Q: The target is a CdiI immunity protein domain-containing protein from Pseudomonas.

Target sequence: MMLKDPFLNVPFDPSLKWFIGVFDVYDREQDLGEELEKYNPNEHADREELIKNYALSLDYLSYRHKYALVEALKCCLSDKDYDFQSLFEIGEGEAASWPRSEWYNLEKPRDFLADVYQFARIIWMEDLQKASLEDPSTW

Starting binder sequence: MEYTREELQKMFDEAKAMLAELKKIERELKDKLDSLGSGDKKKRNAVKHAMHYVESKENDAKDKIYSLKQKLQ

Predicted starting complex, target first:
């Protein structure tokens, strides 16, 4: 399978970081950081807004890319040993930052990604249905 | 594991080519963002999301170029 990156002539990597990378506000504190700071990611209604309007703001991806991401997420959620907390950890010396203190010790990170999965299936339903009629090995 | 000088040079050239392509893509995304009205928040957020991804890849390429330049000296 040789689905390409949406911008570069390299293989697409369907990492879960595609869903949470938007929340890294390093060097964007004055615009994106201020915008995102008003949402507490541990509050149910705010978490929903963060997912629908930011994590899933991936309309530049094709239906095949969306399918690959959703399948990768499904596999991780099915793995009881997968460490979802690690997705939100910033390594020593890494140039990254979160918009609000709650992100540094996010409550129920597995549930966050499970919610991403649930909303992606609703919001991208037509794209995912289109992809499901195809054989990904042909891509 | 040690790389030959030829391998390091190839990696350096590839990283520079990648950075040049990423900068071209970033300019195209900036032009697209400028063409969108302030009331089109969802489309603007998607373009900003793409620009953030591209900028992250630029930083990765710059770091690789710097590291390889040190090894080639």
């Amino acid at each position: 399978m040789m689905l390409k990156d949406p911008f570069l002539n390299v293989p697409f990597d369907p990492s879960l970081k595609w869903f949470i990378g938007v929340f890294d506000v390093y060097d964007r504190e004055q615009d994106l950081g201020e915008e995102l700071e008003k949402y507490n990611p541990n509050e149910h209604a705010d978490r929903e807004e963060l997912i629908k309007n930011y994590a899933l703001s991936l309309d530049y991806l094709s239906y095949r890319h969306k399918y690959a991401l959703v399948e990768a997420l499904k596999c991780c959620l099915s793995d009881k040993d997968y460490d979802f907390q690690s997705l939100f950890e910033i390594g020593e010396g890494e140039a990254a930052s979160w918009p609000r203190s709650e992100w540094y010790n996010l409550e129920k990170p597995r549930d966050f990604l499970a919610d991403v999965y649930q909303f992606a299936r609703i919001i991208w339903m037509e794209d995912l249905q289109k992809a499901s009629l195809e054989d990904p090995s042909t891509w | 594991m040690e790389y030959t000088r030829e391998e390091l040079q190839k990696m350096f050239d590839e990283a520079k080519a990648m950075l040049a392509e990423l900068k071209k893509i970033e300019r195209e995304l900036k032009d697209k963002l400028d063409s969108l009205g302030s009331g089109d928040k969802k489309k603007r957020n998607a373009v900003k999301h793409a620009m953030h991804y591209v900028e992250s890849k630029e930083n990765d390429a710059k770091d690789k170029i710097y590291s390889l330049k040190q090894k080639l000296q």

A: Every structure and every change in binding described here is a prediction, not a measurement.

Q: The first design is H52N. On the binder's second helix, H52 hydrogen-bonds to the target's R28 and the backbone of G21 and D24. How does predicted binding shift, if at all?

A: It shifts upward. N52 keeps those backbone bonds, adds one to the target's V22, and rests against V22 and R28. A compact amide probably suits this stretch of backbone better than a ring does. H52N joins the baseline.

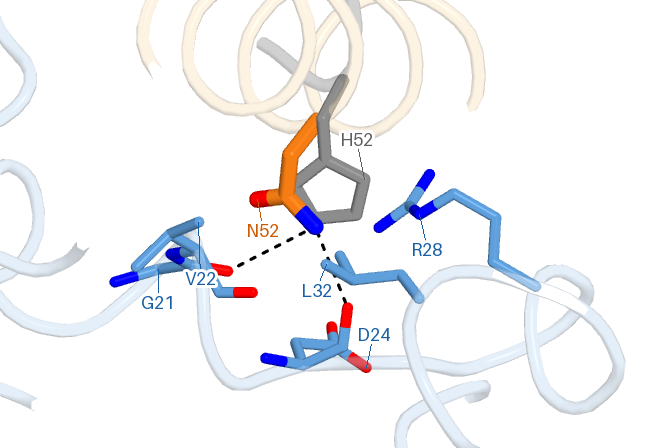
H52N beside the target's G21, V22, D24 and R28, with the old side chain gray, the new one orange and target residues blue. These views use one predicted model apiece and draw its polar contacts as dashes; some don't hold up in repeat predictions, and the text doesn't count them.

Q: E21, on the binder's first helix, only grazes the target's L8. Is the E21Q design a weaker or stronger partner?

A: Neither, by the prediction. Q21 brushes the target's F7 and L8, and such light contact seems indifferent to charge. The baseline stays.

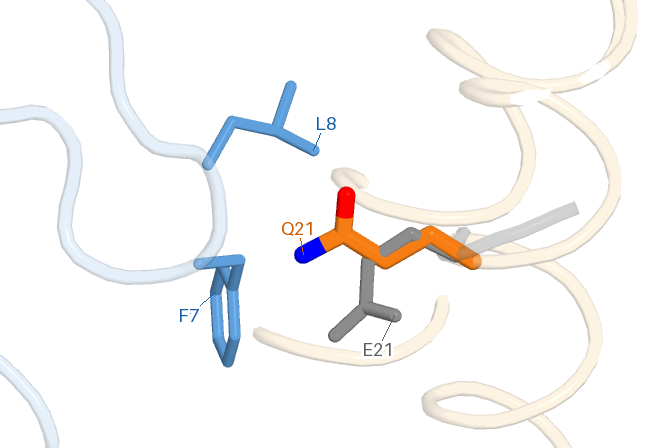
E21Q near the target's F7 and L8.

Q: Further along that helix, the binder's I25 leans on the target's F7. Does I25V leave binding intact?

A: Yes, predicted binding is essentially untouched. Valine still reaches F7, so the extra carbon of isoleucine appears dispensable. With nothing gained, I25 remains.

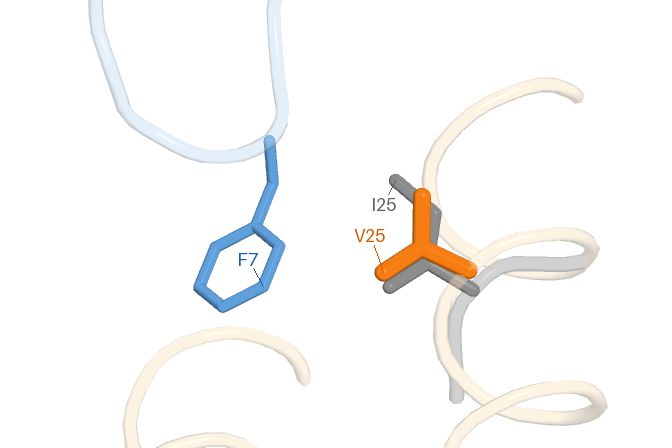
I25V beside the target's F7.

Q: The binder's V54 meets the target's F7 from the second helix. True or false: with V54Y, the design no longer binds as well as the baseline.

A: True, it is predicted to bind far less well, and no reliable bound arrangement emerges. A tyrosine ring may be too bulky for the space beside F7. V54 stays.

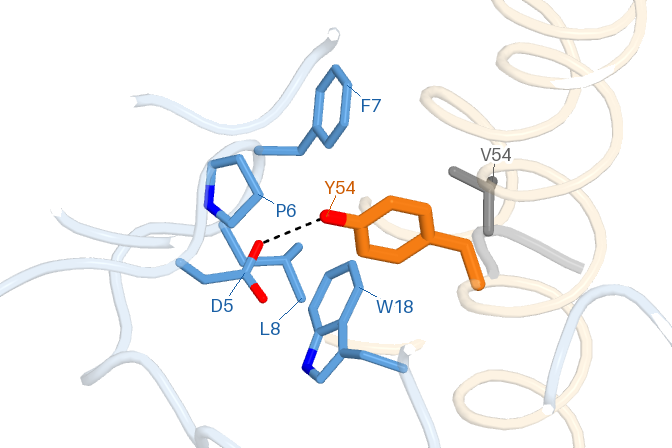
V54Y with the target's D5, P6, F7, L8 and W18.

Q: The binder's Y53 hydrogen-bonds to the target's D5 and lies against D5, F7 and W18. What does Y53F do to binding?

A: Predicted binding falls sharply, and the complex cannot be placed with confidence. Removing the hydroxyl rules out the bond to D5. In this baseline, that may leave a rigid, nonpolar ring beside an unpartnered charge, though there is no dependable structure to confirm it. The mutation is dropped.

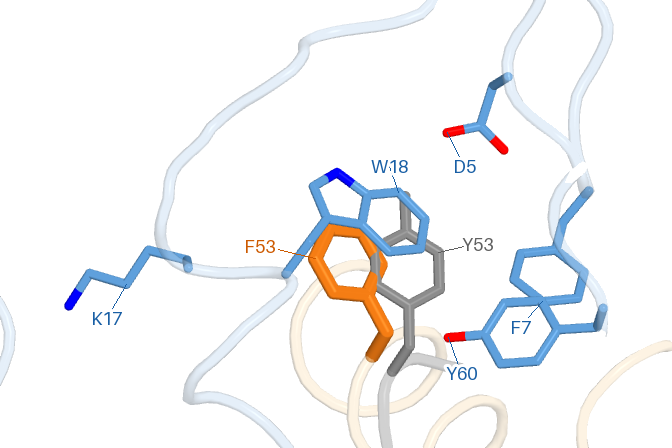
Y53F with the target's D5, F7 and W18.

Q: K41, on the binder's second helix, has no lasting contact with the target. Does K41Y make a weaker or stronger partner?

A: Apparently neither, as modelled. Tyrosine finds no consistent contact either, so the position seems to lie outside the interface. The baseline keeps K41.

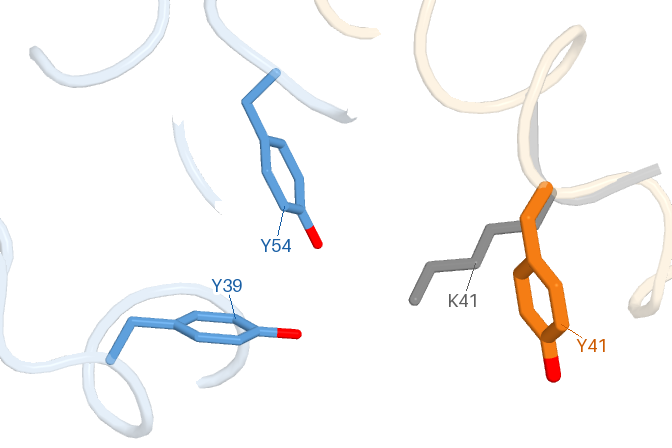
K41Y with the target's Y39 and Y54.

Q: The next design pairs H49R with E55Q. The binder's H49 sits among the target's V22, S57, L58 and Y60, hydrogen-bonding to Y60 and the backbone of W18. The binder's E55 forms a salt bridge with the target's R28. Does binding survive intact?

A: No, the pair is predicted to impair it. R49 touches V22 and Y60 without the histidine's hydrogen bonds, and Q55 only skims R28. The binder's N45 also loses its bond to the target's N53 backbone, and the binder's K48 its salt bridge to E35. Arginine may fit the histidine's niche poorly, but the two effects cannot be separated, and neither mutation is kept.

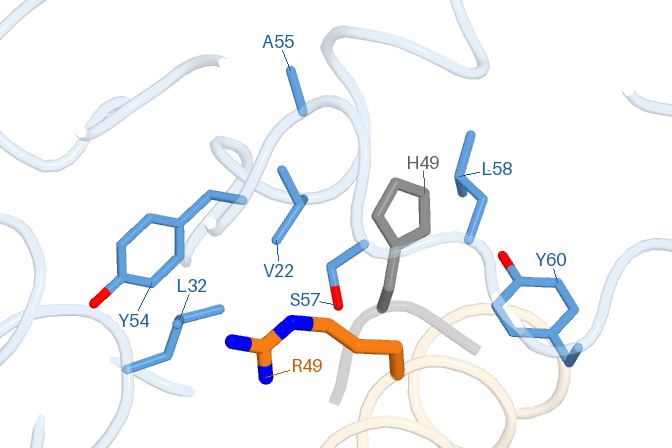
H49R with the target's V22, S57, L58 and Y60.

Q: H49A alone cuts away the ring that bonds to the target's W18 and Y60. True or false: this design binds less well than the baseline.

A: True, and the predicted loss is large, with no trustworthy complex. Alanine can neither fill the space between the target's V22, L58 and Y60 nor offer side-chain hydrogen bonds, which suggests that H49 is an anchor. It stays.

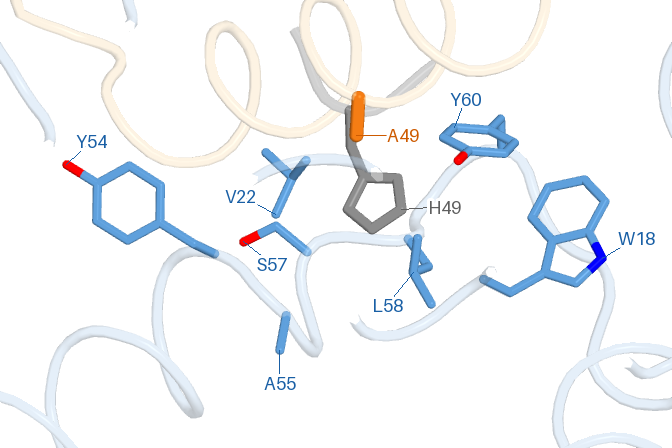
H49A with the target's W18, V22, L58 and Y60.

Q: Suppose H49A comes with A46M. The binder's A46, a helical turn from that histidine, lightly touches the target's S57 and Y60. Which way does binding move?

A: Steeply downward in the prediction, again without a credible bound structure. Methionine does not make up for the missing histidine. Since H49A alone already costs so much, this says little about A46M itself. Both are set aside.

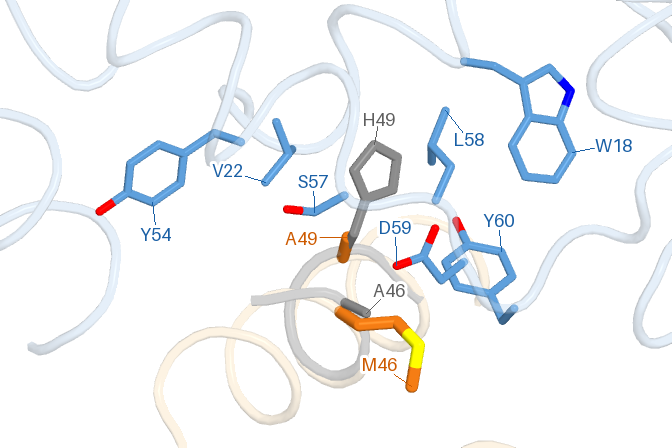
H49A and A46M with the target's W18, V22, S57, D59 and Y60.

Q: A46T changes only that alanine at the edge of the target's S57 and Y60. Is the result a weaker or stronger partner?

A: Stronger, the prediction suggests. T46 settles against the target's D59 and Y60. A slightly larger, partly polar side chain plausibly closes a gap beside this loop. A46T enters the baseline.

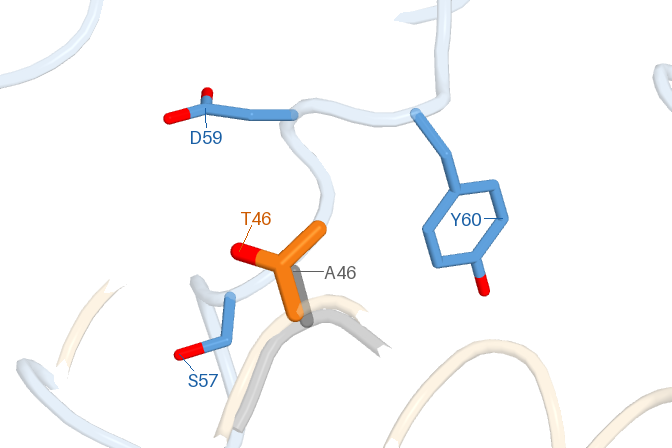
A46T with the target's S57, D59 and Y60.

Q: Now take K48R with Y53K. The binder's K48 forms a salt bridge with the target's E35, while its Y53 bonds to D5 and contacts F7 and W18. Is binding preserved?

A: Yes, and it is predicted to improve. R48 pairs with both D31 and E35 on the target, as arginine's broad charged tip allows. K53 lies along F7 and W18 without bonding to D5. The binder's K57 now forms a salt bridge with D5 and touches F7, while the binder's E55 lies less closely against R28.

D5 thus has a new partner, which may be why losing the hydroxyl is tolerated here and not in Y53F. Neither mutation can take sole credit, and both are carried forward.

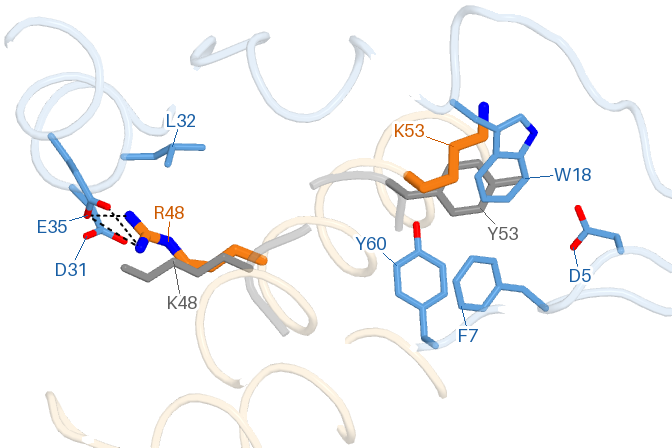
Y53K and K48R with the target's D5, F7, W18, D31 and E35.

Q: The binder's A50 nestles against the target's F7 and Y60. True or false: A50V weakens binding relative to the baseline.

A: True, predicted binding is far weaker, and no convincing arrangement is found. There is probably room for little more than a methyl group by these rings, and valine is also less comfortable in a helix. A50 stays.

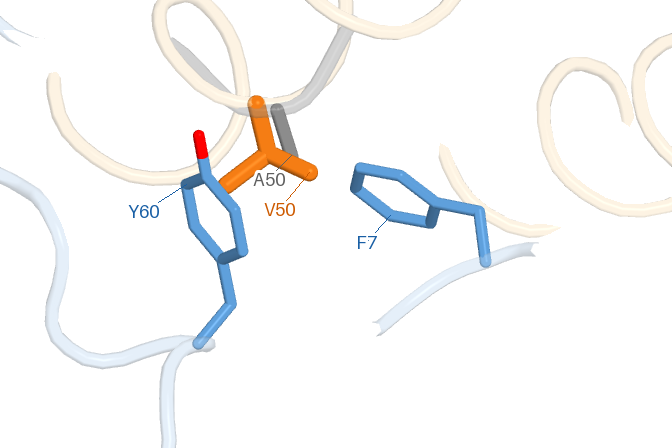
A50V laid onto the earlier design's pose, with the target's F7 and Y60.

Q: Another design combines M18Q and E55L. The binder's M18, on the first helix, contacts the target's L8, and its E55 has the salt bridge to R28. Is there a shift in binding?

A: There is a predicted shift upward. Q18 still rests on L8, while L55 gives up the salt bridge and hardly reaches R28. The contacts do not explain the gain, and neither mutation is isolated, but that salt bridge appears expendable. Both join the baseline.

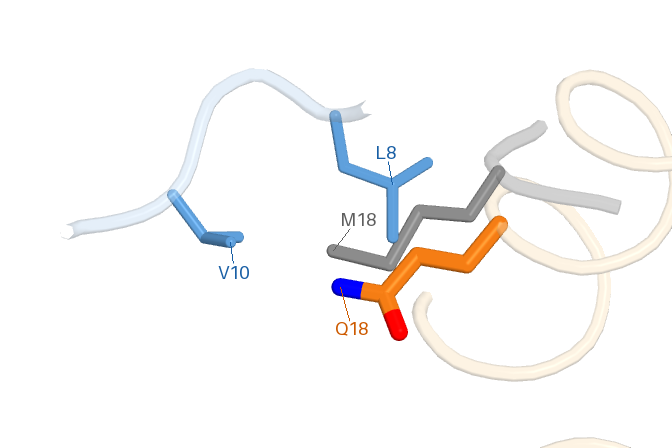
M18Q with the target's L8 and V10.

Q: N52H with K53Y restores two starting residues. The binder's N52 bonds to the target's R28 and the backbone of G21, V22 and D24, and its K53 lies on F7 and W18. Weaker partner or stronger?

A: Much weaker, according to the prediction. H52 still bonds to G21 and R28 but lacks the backbone bonds to V22 and D24. Y53 regains its bond to D5, while the binder's K57 loses D5 and F7 and meets L8 instead. The binder's E21 leaves L8, and its R48 gains a backbone bond with the target's R28.

The lost backbone bonds and salt bridge likely outweigh the gains, though the cost cannot be divided between the mutations. N52 and K53 remain.

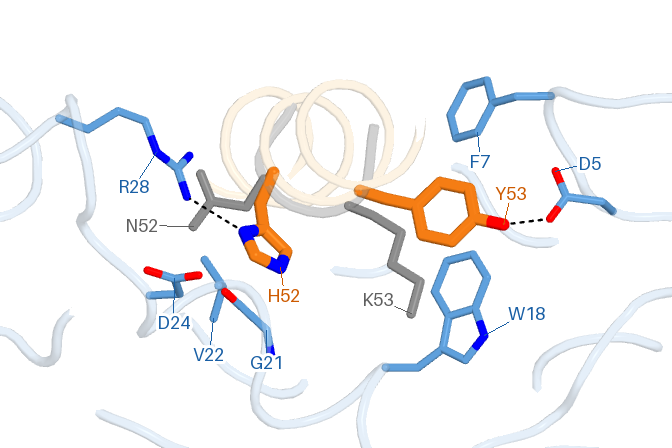
N52H and K53Y with the target's D5, F7, W18, G21, V22, D24 and R28.

Q: K53M removes the charge from the binder side chain lying across the target's F7 and W18. Does it leave binding intact?

A: Yes, computed binding is about the same. M53 keeps W18 and trades F7 for the target's G21. This suggests that a long, flexible chain matters more here than a positive charge. The baseline retains K53.

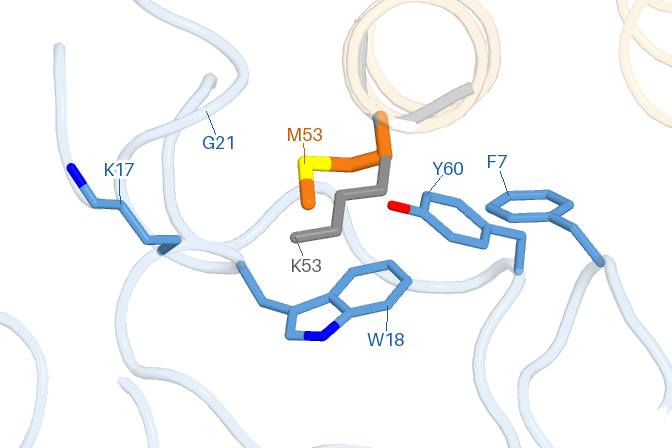
K53M with the target's F7, W18 and G21.

Q: In this baseline, the binder's H49 bonds to the target's Y60 and the backbone of W18 and A55, and contacts V22, S57 and L58. True or false: H49M binds less well.

A: True, predicted binding drops. M49 touches the target's Y54, S57 and Y60, but the hydrogen bonds are gone. The binder's N45 leaves the target's N53 and Y54 to bond with S57, and the binder's R48 loses D31. Methionine seems to supply some of the bulk that alanine lacks, without the ring's well-placed polar atoms. H49 stays.

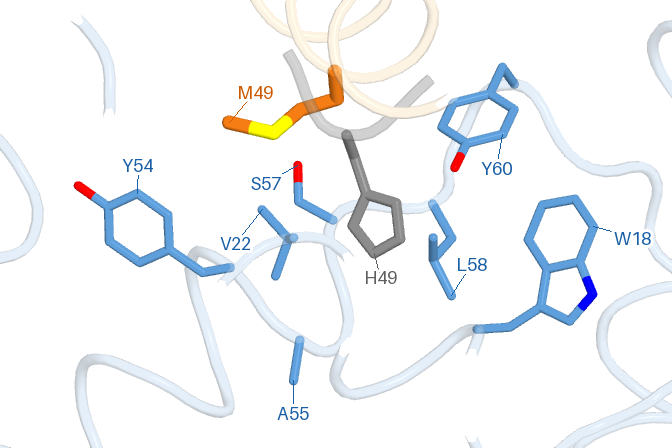
H49M with the target's W18, V22, Y54, A55, S57, L58 and Y60.

Q: L22, on the binder's first helix, sits against the target's L8. How does binding respond to L22F?

A: It shifts far downward in the prediction. F22 still contacts L8, but the binder's K57 loses its salt bridge to the target's D5 and its contacts with F7 and W18. The larger ring may disturb how this target loop sits against the two helices. L22 is retained.

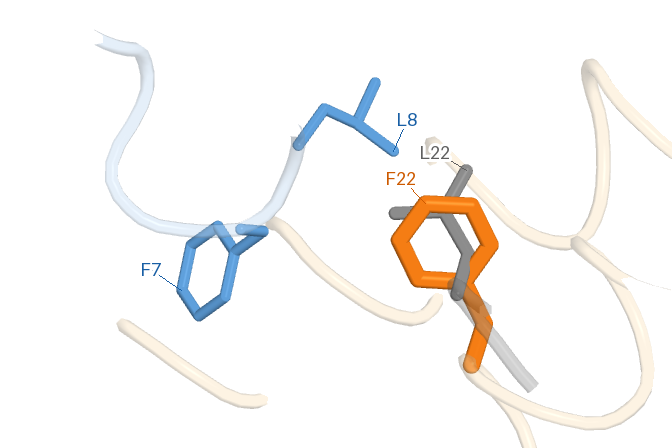
L22F with the target's F7 and L8.

Q: Consider I25S with A50P. The binder's I25 and A50 both touch the target's F7, and A50 also meets Y60. Is this a weaker or stronger partner?

A: It is predicted to be far weaker, with no dependable picture of the complex. Serine removes nonpolar contact surface near F7, and proline tends to break a helix. Either could be responsible, and neither is adopted.

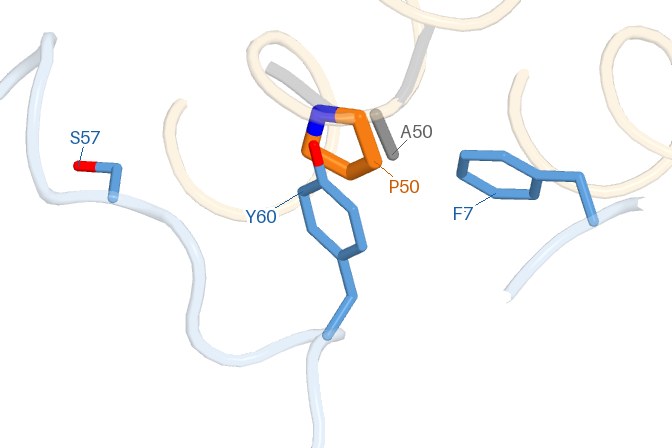
A50P laid onto the earlier design's pose, with the target's F7, S57 and Y60.

Q: In the current baseline, the binder's E21 rests more fully against the target's L8 than it first did. Does E21Q leave binding intact in this setting?

A: Yes, the prediction is essentially unchanged. Q21 makes the same contact with L8, which presumably depends on the side chain's length rather than its charge. E21 stays.

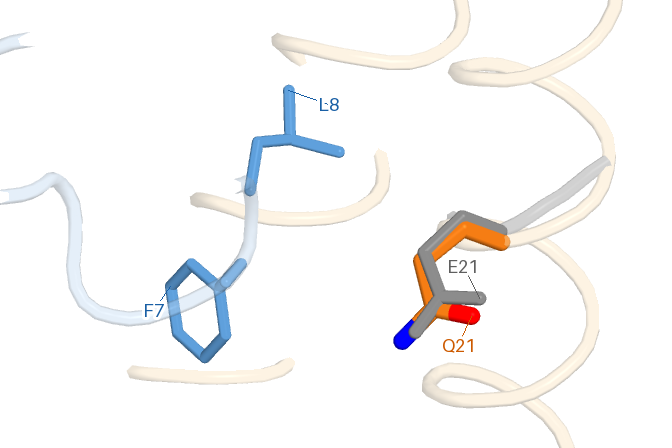
E21Q in the current baseline, with the target's F7 and L8.

Q: Which design is best overall?

A: The one carrying M18Q, A46T, K48R, H52N, Y53K and E55L. It is predicted to bind far better than the starting binder, and its interface is modelled with confidence.

Final binder sequence: MEYTREELQKMFDEAKAQLAELKKIERELKDKLDSLGSGDKKKRNTVRHAMNKVLSKENDAKDKIYSLKQKLQ

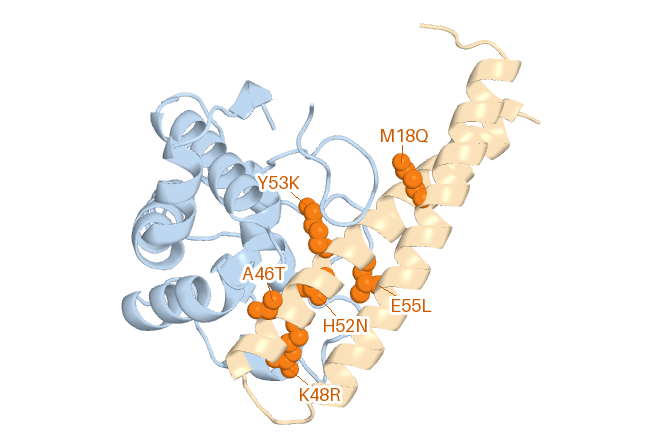
The whole final complex, with the target pale blue, the binder pale orange and the side chains that differ from the start as orange spheres.

Q: What does this target want from a binder?

A: The predictions favor a second helix anchored by H49, which fills the niche by the target's V22, L58 and Y60 and hydrogen-bonds within it. They favor asparagine at binder position 52 for the backbone of the target's G21, V22 and D24, and threonine at 46 against D59 and Y60. The best design also meets the target's acids with positive charges, the binder's R48 at D31 and E35 and its K57 at D5, although neither contribution is isolated. In that setting, lysine or methionine at binder position 53 serves to cover the target's W18.

Around the target's F7 and L8, the predictions favor modest nonpolar binder residues: A50, V54, L22, and isoleucine or valine at 25. Binder positions 21 and 41 tolerate the changes tried, and position 55 can do without its salt bridge. The changes they disfavor are replacing H49, adding bulk at 22, 50 or 54, and taking away the partner of the target's D5 without supplying another.